Side-chain replacements in an antibody Fv designed against putidaredoxin

Putidaredoxin is a small bacterial iron-sulfur protein that carries electrons.

Target sequence: MPSAVFELPDGAELVLDVPDDWSLMEAARRDGLEGIVAECGGGAICGTCHVQVDAAWFGRLDPPGMAEQALLEVVPERCPTSRLSCQVIMTPELDGIRLRVPSAQLEM

Starting antibody: VH: QVQLVQSGAEVRKPGASVKVSCKASGDLSRSFGISWVRQAPGQGLEWMGGILLIIGLKNYAQAFQGRVTITANESTSTAYMELSSLRSEDTAIYYCARSETVNLNFDYWGAGTLVTVSS VL: DIQMTQSPSTLSASIGDRVTITCRASEGINRDLAWYQQKPGKAPKLLIYKARSLQSGAPSRFSGSGSGTDFTLTISSLQPDDFATYYCQQYQYLTLTFGGGTKLEIK

Folding the sequences together gives this model.
């Protein structure tokens, strides 16, 4: 089972099991991870699942699509490795990926 | 449960405009996008344009740029599509469809509005 | 605009058959691809999103595969309810585009 390491704003690390083809947000939602606000009318609300990907992992990700790029311009605590976790899909090559959860998410 | 209720069928002459409405029975939340997709008789699906409500971003297909206007009224949970300079080939069923803000695939669709353009 | 090319345009198959429909994008779209089913007189229904994820409520005999430019929708064992037209749609770009459709007919 691939895993992802979420560093919370207080510095604590949580290791979540993330099945292949799941988004990181789906796993965070399943396990009730605080700081990932994933509410939607039938799935995840992508504007509220901002994570900062560790630089060692960022280059392995597919580039964000245009809608993601547009949303990332307005998220709190945006940084060069910012992604929406609903857009990061687990593969065996991403096993052990590390991210930081920002202290705030975009309000909807 | 989300339902998208569209306005009724319209008949227009060439050169006129038509405005179709799409009312969400639940809240039309800023967390969603609304798109308009048409289907001419016997033809495939054609995306016309959409709006991402959270940032007010509108985008239109090249074929409709300059002829289509998409708006939304959050207080009435209603989105609108207006198509101007109508031609006979604009005869189609016009659907509204809802997406998430970033994943622009459509999980809920209206029943469609038939627009007939004839002289 | 990104062109989405579906093949075949029409497919005849029998109940129980394994059916494969393909979709090709003119540029890379990563996994930002959806598949829809449409029956006559009805709005399209989402089946697959993110190229491979099954929509809630869709039958498990449907599966998607691919990334980049080449994508496949598979029905593992065709059922009577599956005779319909299928469309792919990309959403990597803000200008969304659909494929031309594949009509699946009973043989």
């Amino acid at each position: 089972m691939p895993s992802a390491v979420f560093e919370l704003p207080d510095g604590a690390e949580l290791v979540l099991d993330v099945p292949d083809d799941w988004s990181l947000m789906e796993a965070a939602r399943r396990d009730g991870l605080e700081g990932i606000v994933a509410e939607c009318g039938g799935g995840a609300i992508c504007g509220t699942c901002h994570v900062q990907v560790d630089a060692a992992w960022f280059g392995r990700l597919d580039p964000p699509g245009m809608a993601e790029q547009a949303l990332l311009e307005v998220v709190p605590e945006r940084c060069p490795t910012s992604r929406l976790s609903c857009q990061v899909i687990m593969t065996p090559e991403l096993d052990g990926i590390r991210l930081r959860v920002p202290s705030a998410q975009l309000e909807m | 449960q989300v339902q998208l209720v569209q306005s009724g069928a319209e008949v227009r002459k060439p050169g006129a405009s038509v405005k179709v409405s799409c009312k969400a029975s639940g809240d039309l939340s800023r967390s969603f996008g609304i798109s308009w997709v048409r289907q001419a008789p016997g033809q495939g699906l054609e995306w016309m344009g959409g709006i991402l409500l959270i940032i007010g971003l509108k985008n239109y297909a090249q074929a409709f740029q300059g002829r289509v206007t998409i708006t939304a009224n959050e207080s009435t949970s209603t989105a609108y599509m207006e198509l101007s300079s109508l031609r006979s080939e604009d005869t189609a069923i016009y659907y509204c469809a809802r997406s998430e803000t970033v994943n622009l695939n459509f999980d809920y669709w209206g029943a469609g509005t038939l627009v007939t353009v004839s002289s | 605009d990104i062109q989405m090319t579906q093949s075949p345009s029409t497919l005849s198959a029998s109940i129980g058959d394994r059916v494969t429909i393909t979709c090709r994008a003119s540029e890379g779209i990563n996994r930002d691809l959806a598949w829809y089913q449409q029956k006559p007189g009805k709005a399209p229904k989402l089946l697959i999103y993110k190229a491979r994820s099954l929509q809630s409520g869709a039958p498990s005999r449907f599966s998607g595969s691919g990334s980049g430019t080449d994508f496949t929708l598979t029905i593992s064992s065709l059922q009577p309810d599956d005779f319909a037209t299928y469309y792919c749609q990309q959403y990597q770009y803000l200008t969304l585009t659909f494929g031309g459709g594949t009509k699946l007919e009973i043989k």

The site takes in the target's helical stretch from M66 to V74, the loops G43 to C46 and D62 to G65, and nearby L84, C86 and Q87, with D21, L106 and M108 at its edges. Antibody residues are labelled heavy-chain or light-chain and numbered sequentially along each chain; unlabelled residues belong to the target. All structures and binding effects here are computed, not measured. Each variant is compared with the parent sequence, the best design up to that point.

The variant with heavy-chain S31M, I54F and Y108H and light-chain Y49T is predicted to perform on par with the parent sequence. Heavy-chain M31 in CDR-H1 lies against I45 as the serine does, and heavy-chain F54 in CDR-H2 meets the same L71, L106 and M108 as the isoleucine. The other two positions contribute little contact. The larger side chains find no new partners, and the replacements are dropped.

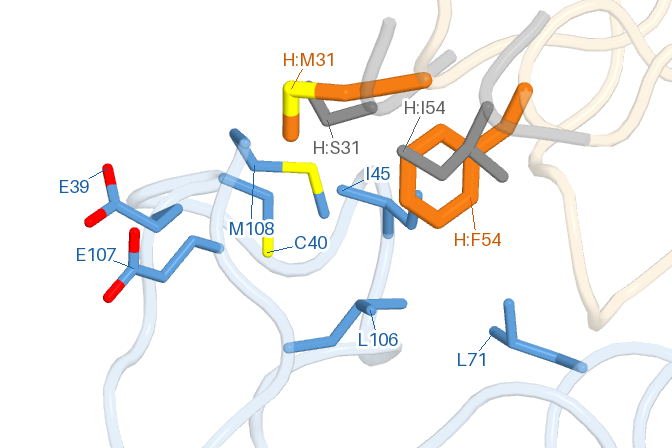
Heavy-chain I54F and S31M near I45, L71, L106 and M108, with old side chains gray, new ones orange and target residues blue. The close-ups each come from a single predicted structure, whose polar contacts are dashed; a bond that most other predictions lack is treated as absent in the text.

Light-chain L94T presumably makes the antibody a far inferior binder. Threonine at this CDR-L3 position still reaches M66 and A67, but it is shorter and more polar than leucine and probably covers them less well. Heavy-chain V102 also loses contact with L71, so the leucine, which stays, may help seat the wider interface.

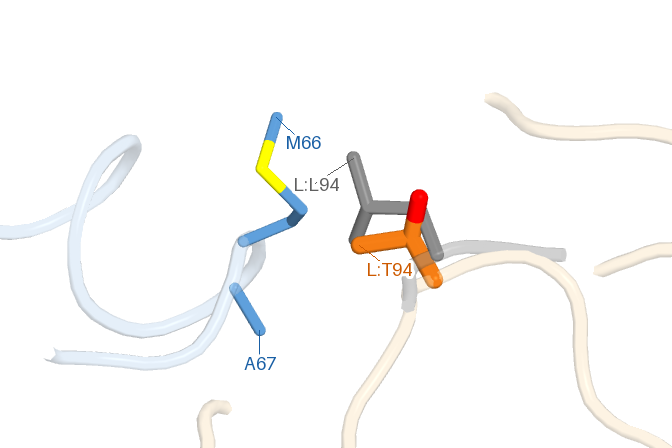
Light-chain L94T beside M66 and A67.

Light-chain R52K is predicted to leave binding about unchanged. The CDR-L2 arginine only grazes D21, whereas lysine forms a salt bridge with it. Meanwhile light-chain R31 switches its own salt bridge from D21 to D62. The rearranged charge pairs bring no evident gain, perhaps because water competes for them, and the arginine remains.

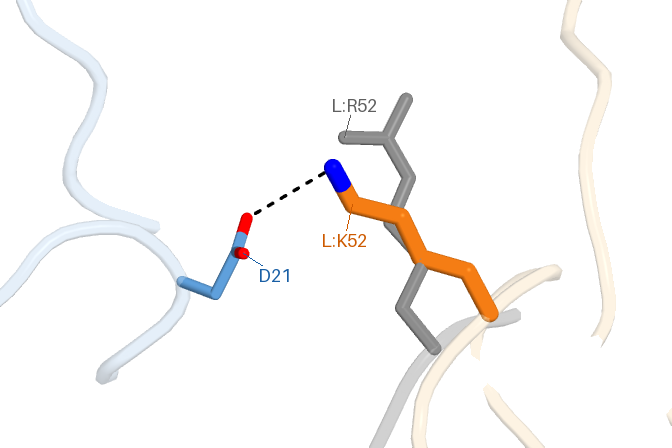
Light-chain R52K beside D21.

The heavy-chain V102N variant is modelled as a far weaker binder than the parent sequence. Valine in CDR-H3 nestles among C46, A67, E68, L71, L84 and Q87; with asparagine, the antibody has no reliable placement on the target. A polar amide is probably costly to bury in this largely nonpolar pocket, and valine is retained.

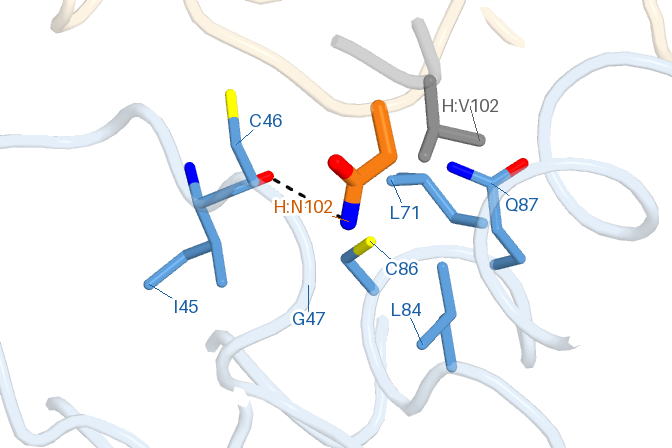
Heavy-chain V102N with C46, L71, L84, C86 and Q87.

For predicted binding, heavy-chain N103I is harmful. The CDR-H3 asparagine hydrogen-bonds to Q87, while isoleucine can only rest against it, which likely leaves the target's amide less well satisfied. Light-chain N30 also loses contact with D62, and light-chain R31 its salt bridge with D21. The replacement is discarded.

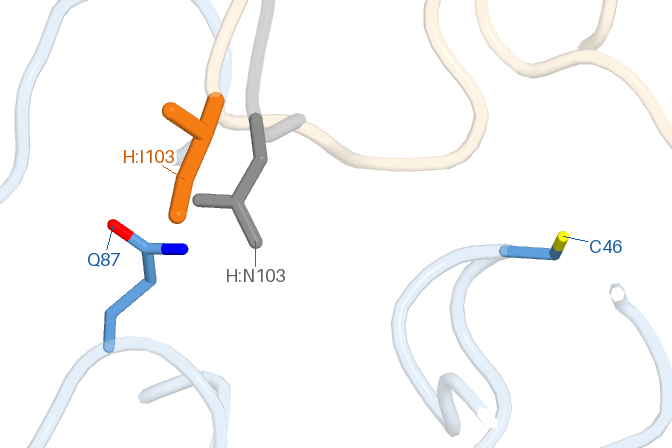
Heavy-chain N103I beside C46 and Q87.

The heavy-chain I55L variant is predicted to perform better than the parent sequence. Isoleucine in CDR-H2 only brushes A70, L71 and V74, whereas leucine settles onto A70 and L71. Leucine branches farther from the backbone, which seems to suit this nonpolar helix face. Light-chain S53 also gains a hydrogen bond to the D21 backbone. This variant becomes the parent sequence.

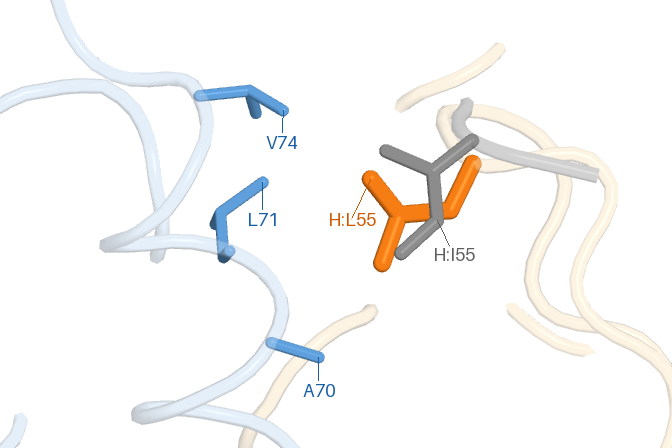
Heavy-chain I55L with A70, L71 and V74.

Heavy-chain N103V presumably yields an inferior binder. Valine cannot form the hydrogen bond to Q87 and hardly reaches it. Heavy-chain E100 gains contact with A44, but light-chain N30 loses D62 and P63, and light-chain R31 loses D21. As with isoleucine, a nonpolar side chain seems a poor partner for Q87, so asparagine stays.

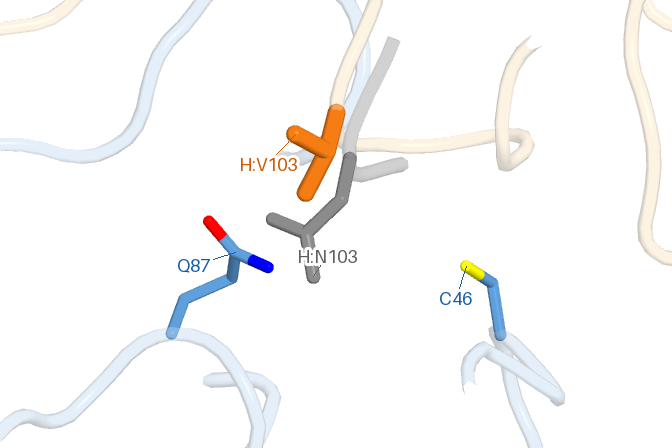
Heavy-chain N103V beside C46 and Q87.

Light-chain Y93N is predicted to leave the antibody a poorer binder. Both residues at this CDR-L3 position touch M66, so the change of partners offers no explanation. An aromatic ring plausibly gives methionine a broader, less polar surface than a small amide does. Tyrosine is kept.

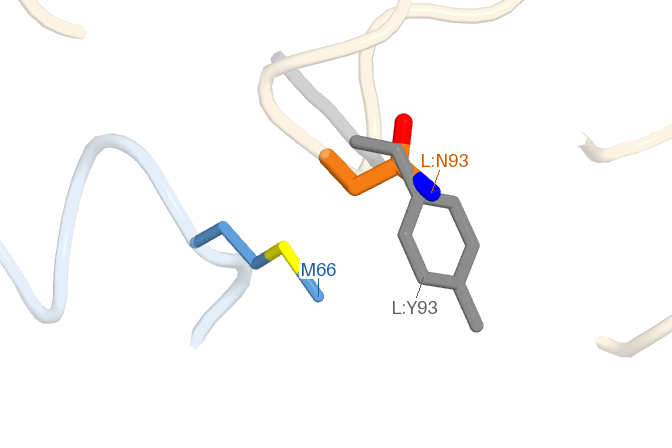
Light-chain Y93N beside M66.

The variant with heavy-chain L55I, G56D, L57K and V102I is modelled as a much weaker binder. Heavy-chain I55 keeps A70 but loses L71, the new CDR-H2 charges find no partners, and heavy-chain I102 no longer contacts L84. Light-chain hydrogen bonds to P63, E26 and D21 also disappear. Reversing the helpful leucine replacement probably contributes, but the effects cannot be separated, and none of the set is kept.

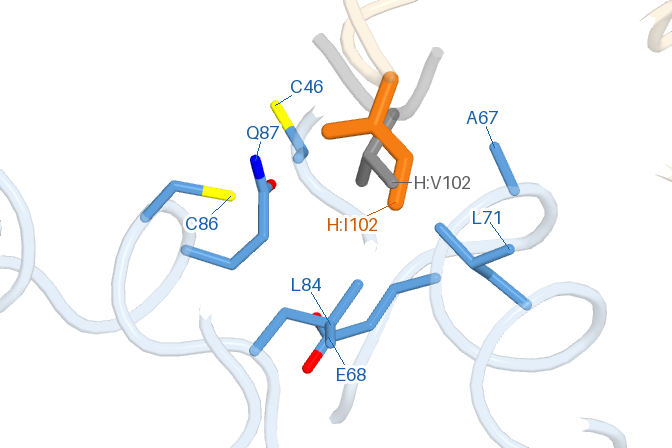
Heavy-chain V102I with C46, A67, E68, L71, L84 and Q87.

Together, heavy-chain N103D and light-chain D32L are beneficial for predicted binding. Aspartate keeps the hydrogen bond to Q87 with the same reach as asparagine, and its charge may strengthen that bond. In CDR-L1, leucine skims G65 just as the old aspartate does, but removes a negative charge facing an acidic target. Heavy-chain E100 gains a hydrogen bond to the A44 backbone, light-chain R31 moves from D21 to D62, and light-chain N30 loses its D62 contact and P63 hydrogen bond. Neither replacement can be credited alone, and both enter the parent sequence.

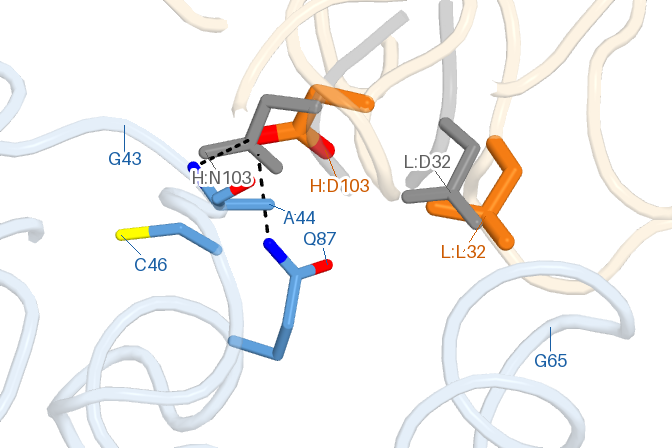
Heavy-chain N103D and light-chain D32L with A44, C46, G65 and Q87.

The variant with heavy-chain R30K and V102F is predicted to perform far worse than the parent sequence. The CDR-H1 lysine rests on M108, which arginine only grazes, and phenylalanine adds C46 and C86 to the valine's partners. However, heavy-chain D103 loses its hydrogen bond to Q87, and heavy-chain E100 its bond to A44. The ring may be too bulky, displacing CDR-H3 even as it touches more of the target. Both replacements are dropped.

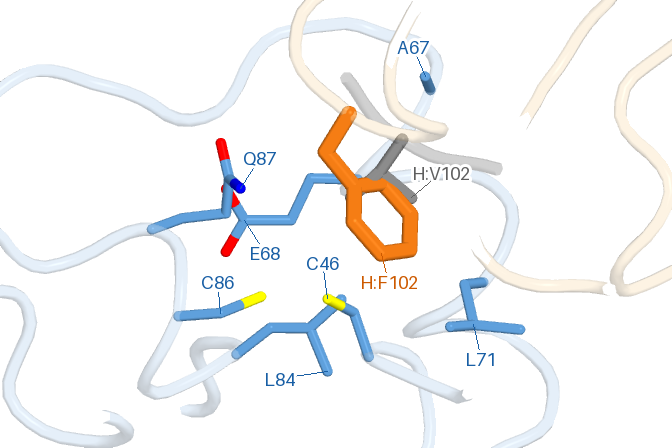
Heavy-chain V102F with C46, A67, L71, L84, C86 and Q87.

Heavy-chain D103K with light-chain Q92M presumably makes the antibody far inferior to the parent sequence. No dependable binding arrangement emerges. Lysine puts a long, positive side chain in place of the short acceptor facing Q87. Light-chain Q92 in CDR-L3 bonds to M66 through its backbone, which methionine could also do, so lysine is the likelier cause, though this is not isolated. Neither is kept.

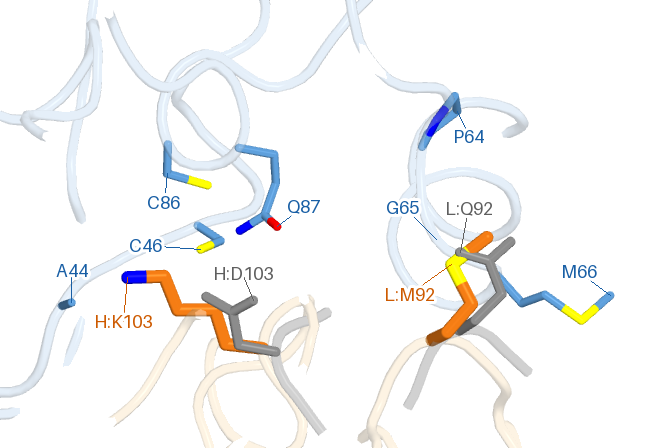
Light-chain Q92M and heavy-chain D103K with P64, G65, M66 and Q87.

Heavy-chain L55I, L57K and T101S with light-chain N30G are predicted to give a poorer binder. Heavy-chain I55 holds only A70 where leucine now covers A70, L71 and V74, and light-chain G30 gives up the contact with P63. Heavy-chain K57 makes no stable contact, and heavy-chain S101 only brushes A44. Heavy-chain I54 also loses L71, and heavy-chain E100 its bond to A44. Thinner coverage of the helix is a plausible cause, and the parent sequence stands.

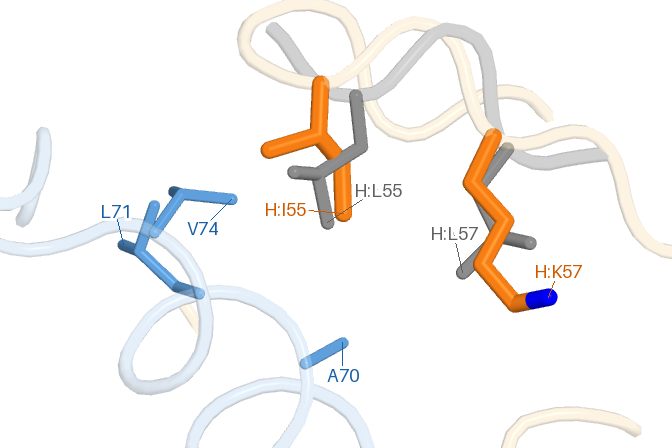
Heavy-chain L55I and L57K with A70, L71 and V74.

The variant with heavy-chain L55I, V102I and D103Q and light-chain Q92L is modelled as a far weaker binder. Heavy-chain I55 again loses L71 and V74. Heavy-chain I102 adds C46 and C86, but the neighboring glutamine makes no hydrogen bond to Q87, and heavy-chain E100 loses its bond to A44. Light-chain L92 preserves the backbone bond to M66. The losses suggest that the larger side chains fit CDR-H3 poorly, and the set is discarded.

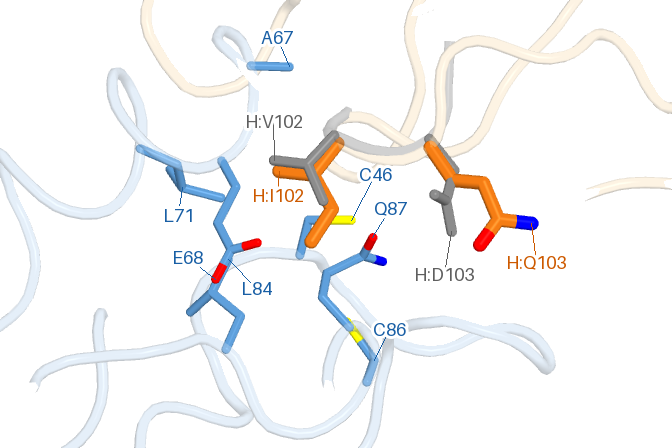
Heavy-chain V102I and D103Q with C46, L71, L84, C86 and Q87.

For predicted binding, heavy-chain L55P with light-chain Q92L is very harmful. The complex cannot be modelled with confidence. Proline lacks leucine's reach toward A70, L71 and V74 and may distort CDR-H2. Since light-chain L92 keeps its M66 bond in the preceding variant, proline is the stronger suspect, although the leucine is not cleared. Neither is carried forward.

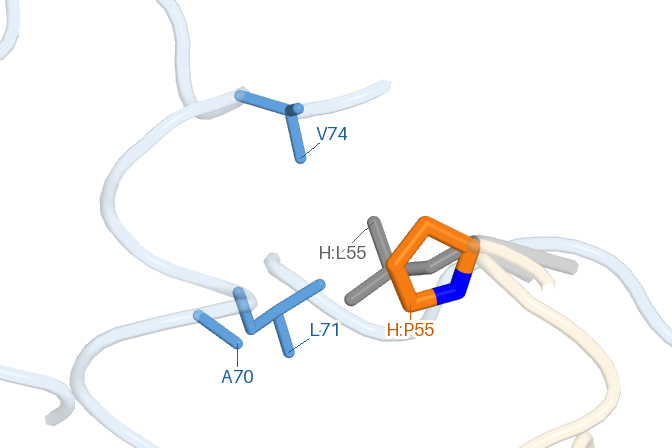
Heavy-chain L55P with A70, L71 and V74.

The variant with heavy-chain L52V and D103E and light-chain L32Y and R52K is predicted to perform far worse than the parent sequence. Its position on the target is uncertain, so new contacts cannot explain the result. In the parent sequence, heavy-chain L52 grazes A67 and light-chain R52 pairs with D21. Glutamate may overreach Q87 and tyrosine may crowd G65, while light-chain R52K alone is about neutral in the starting design. The set is dropped.

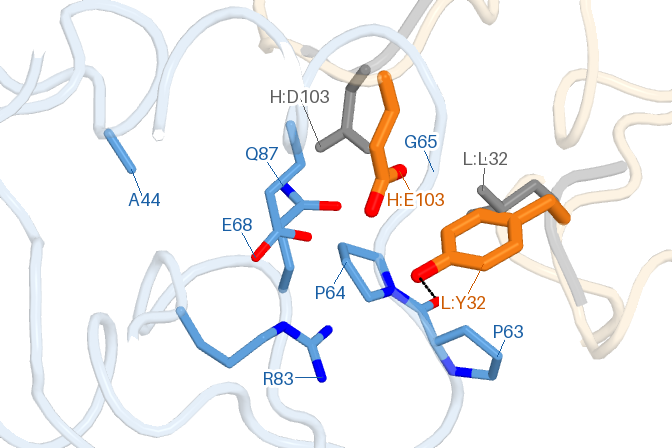
Light-chain L32Y and heavy-chain D103E with P64, G65, E68 and Q87.

Heavy-chain E100W and L104W presumably make the antibody a far inferior binder. In the parent sequence, these CDR-H3 residues hydrogen-bond to the A44 backbone and lie against A67, respectively. With tryptophan at both, no convincing complex forms, probably because the rings are too large for the space. The original residues remain.

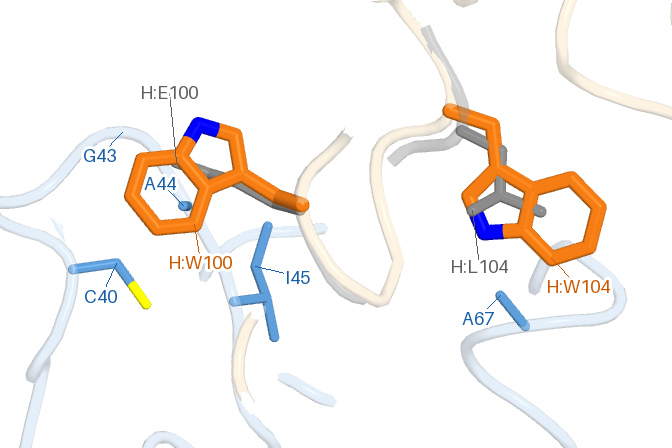
Heavy-chain E100W and L104W with G43, A44, I45 and A67.

Heavy-chain S29R, G33A and T101S with light-chain Y49D are predicted to give a better binder. Heavy-chain S101 sits against C46, which threonine only skims, and heavy-chain R29 lightly touches I45. Heavy-chain A33 and the light-chain framework residue D49 make no stable contact. Heavy-chain F32 newly covers A67 and L71, while heavy-chain I54 leaves L71 and heavy-chain E100 loses its bond to A44. Repacking of CDR-H1 may explain the gain, but no replacement is isolated, and T101S also appears in a poorer variant. All are carried forward.

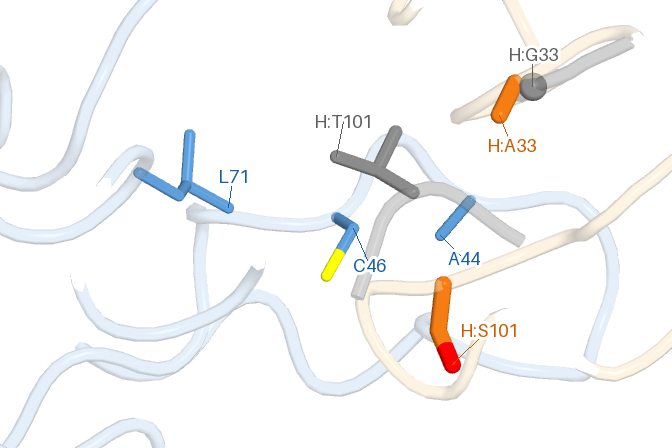
Heavy-chain T101S and G33A with A44, C46 and L71.

This variant is the best design overall, with a confidently modelled interface and far better predicted binding than the start. It carries heavy-chain S29R, G33A, I55L, T101S and N103D and light-chain D32L and Y49D.

Final sequence: VH: QVQLVQSGAEVRKPGASVKVSCKASGDLRRSFAISWVRQAPGQGLEWMGGILLILGLKNYAQAFQGRVTITANESTSTAYMELSSLRSEDTAIYYCARSESVDLNFDYWGAGTLVTVSS VL: DIQMTQSPSTLSASIGDRVTITCRASEGINRLLAWYQQKPGKAPKLLIDKARSLQSGAPSRFSGSGSGTDFTLTISSLQPDDFATYYCQQYQYLTLTFGGGTKLEIK

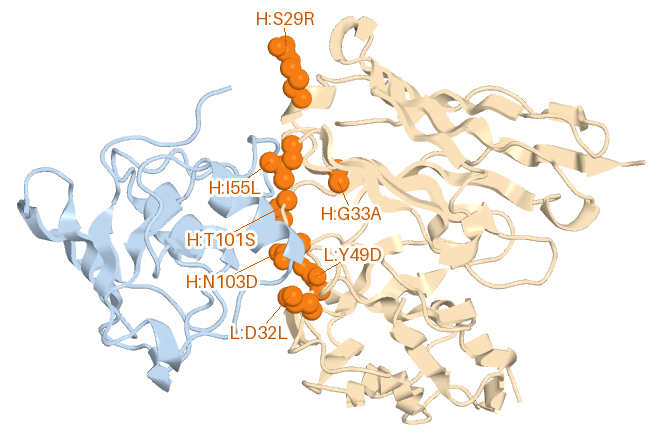
The final complex, with the target pale blue, the antibody pale orange and side chains that differ from the start as orange spheres.

The predictions favor close-fitting nonpolar coverage of the target's helix and the pocket beside it. Heavy-chain position 102 does best with valine among C46, A67, L71 and L84, and heavy-chain position 55 with leucine across A70, L71 and V74, while heavy-chain F32 and L104 add coverage around A67. At M66, the preferred partners are an aromatic ring at light-chain position 93 and leucine at 94, alongside the backbone hydrogen bond from light-chain position 92. Q87 favors a short hydrogen-bonding side chain at heavy-chain position 103, asparagine or the best design's aspartate, with light-chain K50 as another partner.

The predictions argue against polar replacements at heavy-chain position 102 or light-chain positions 93 and 94, and against nonpolar ones at heavy-chain position 103. Variants with bulkier residues at heavy-chain positions 100, 102, 103 or 104, or with isoleucine or proline in place of heavy-chain L55, also fare poorly, though mostly in combination with other changes. An added salt bridge at the edge brings no clear predicted gain; the models favor side chains whose size and polarity match the center of the site.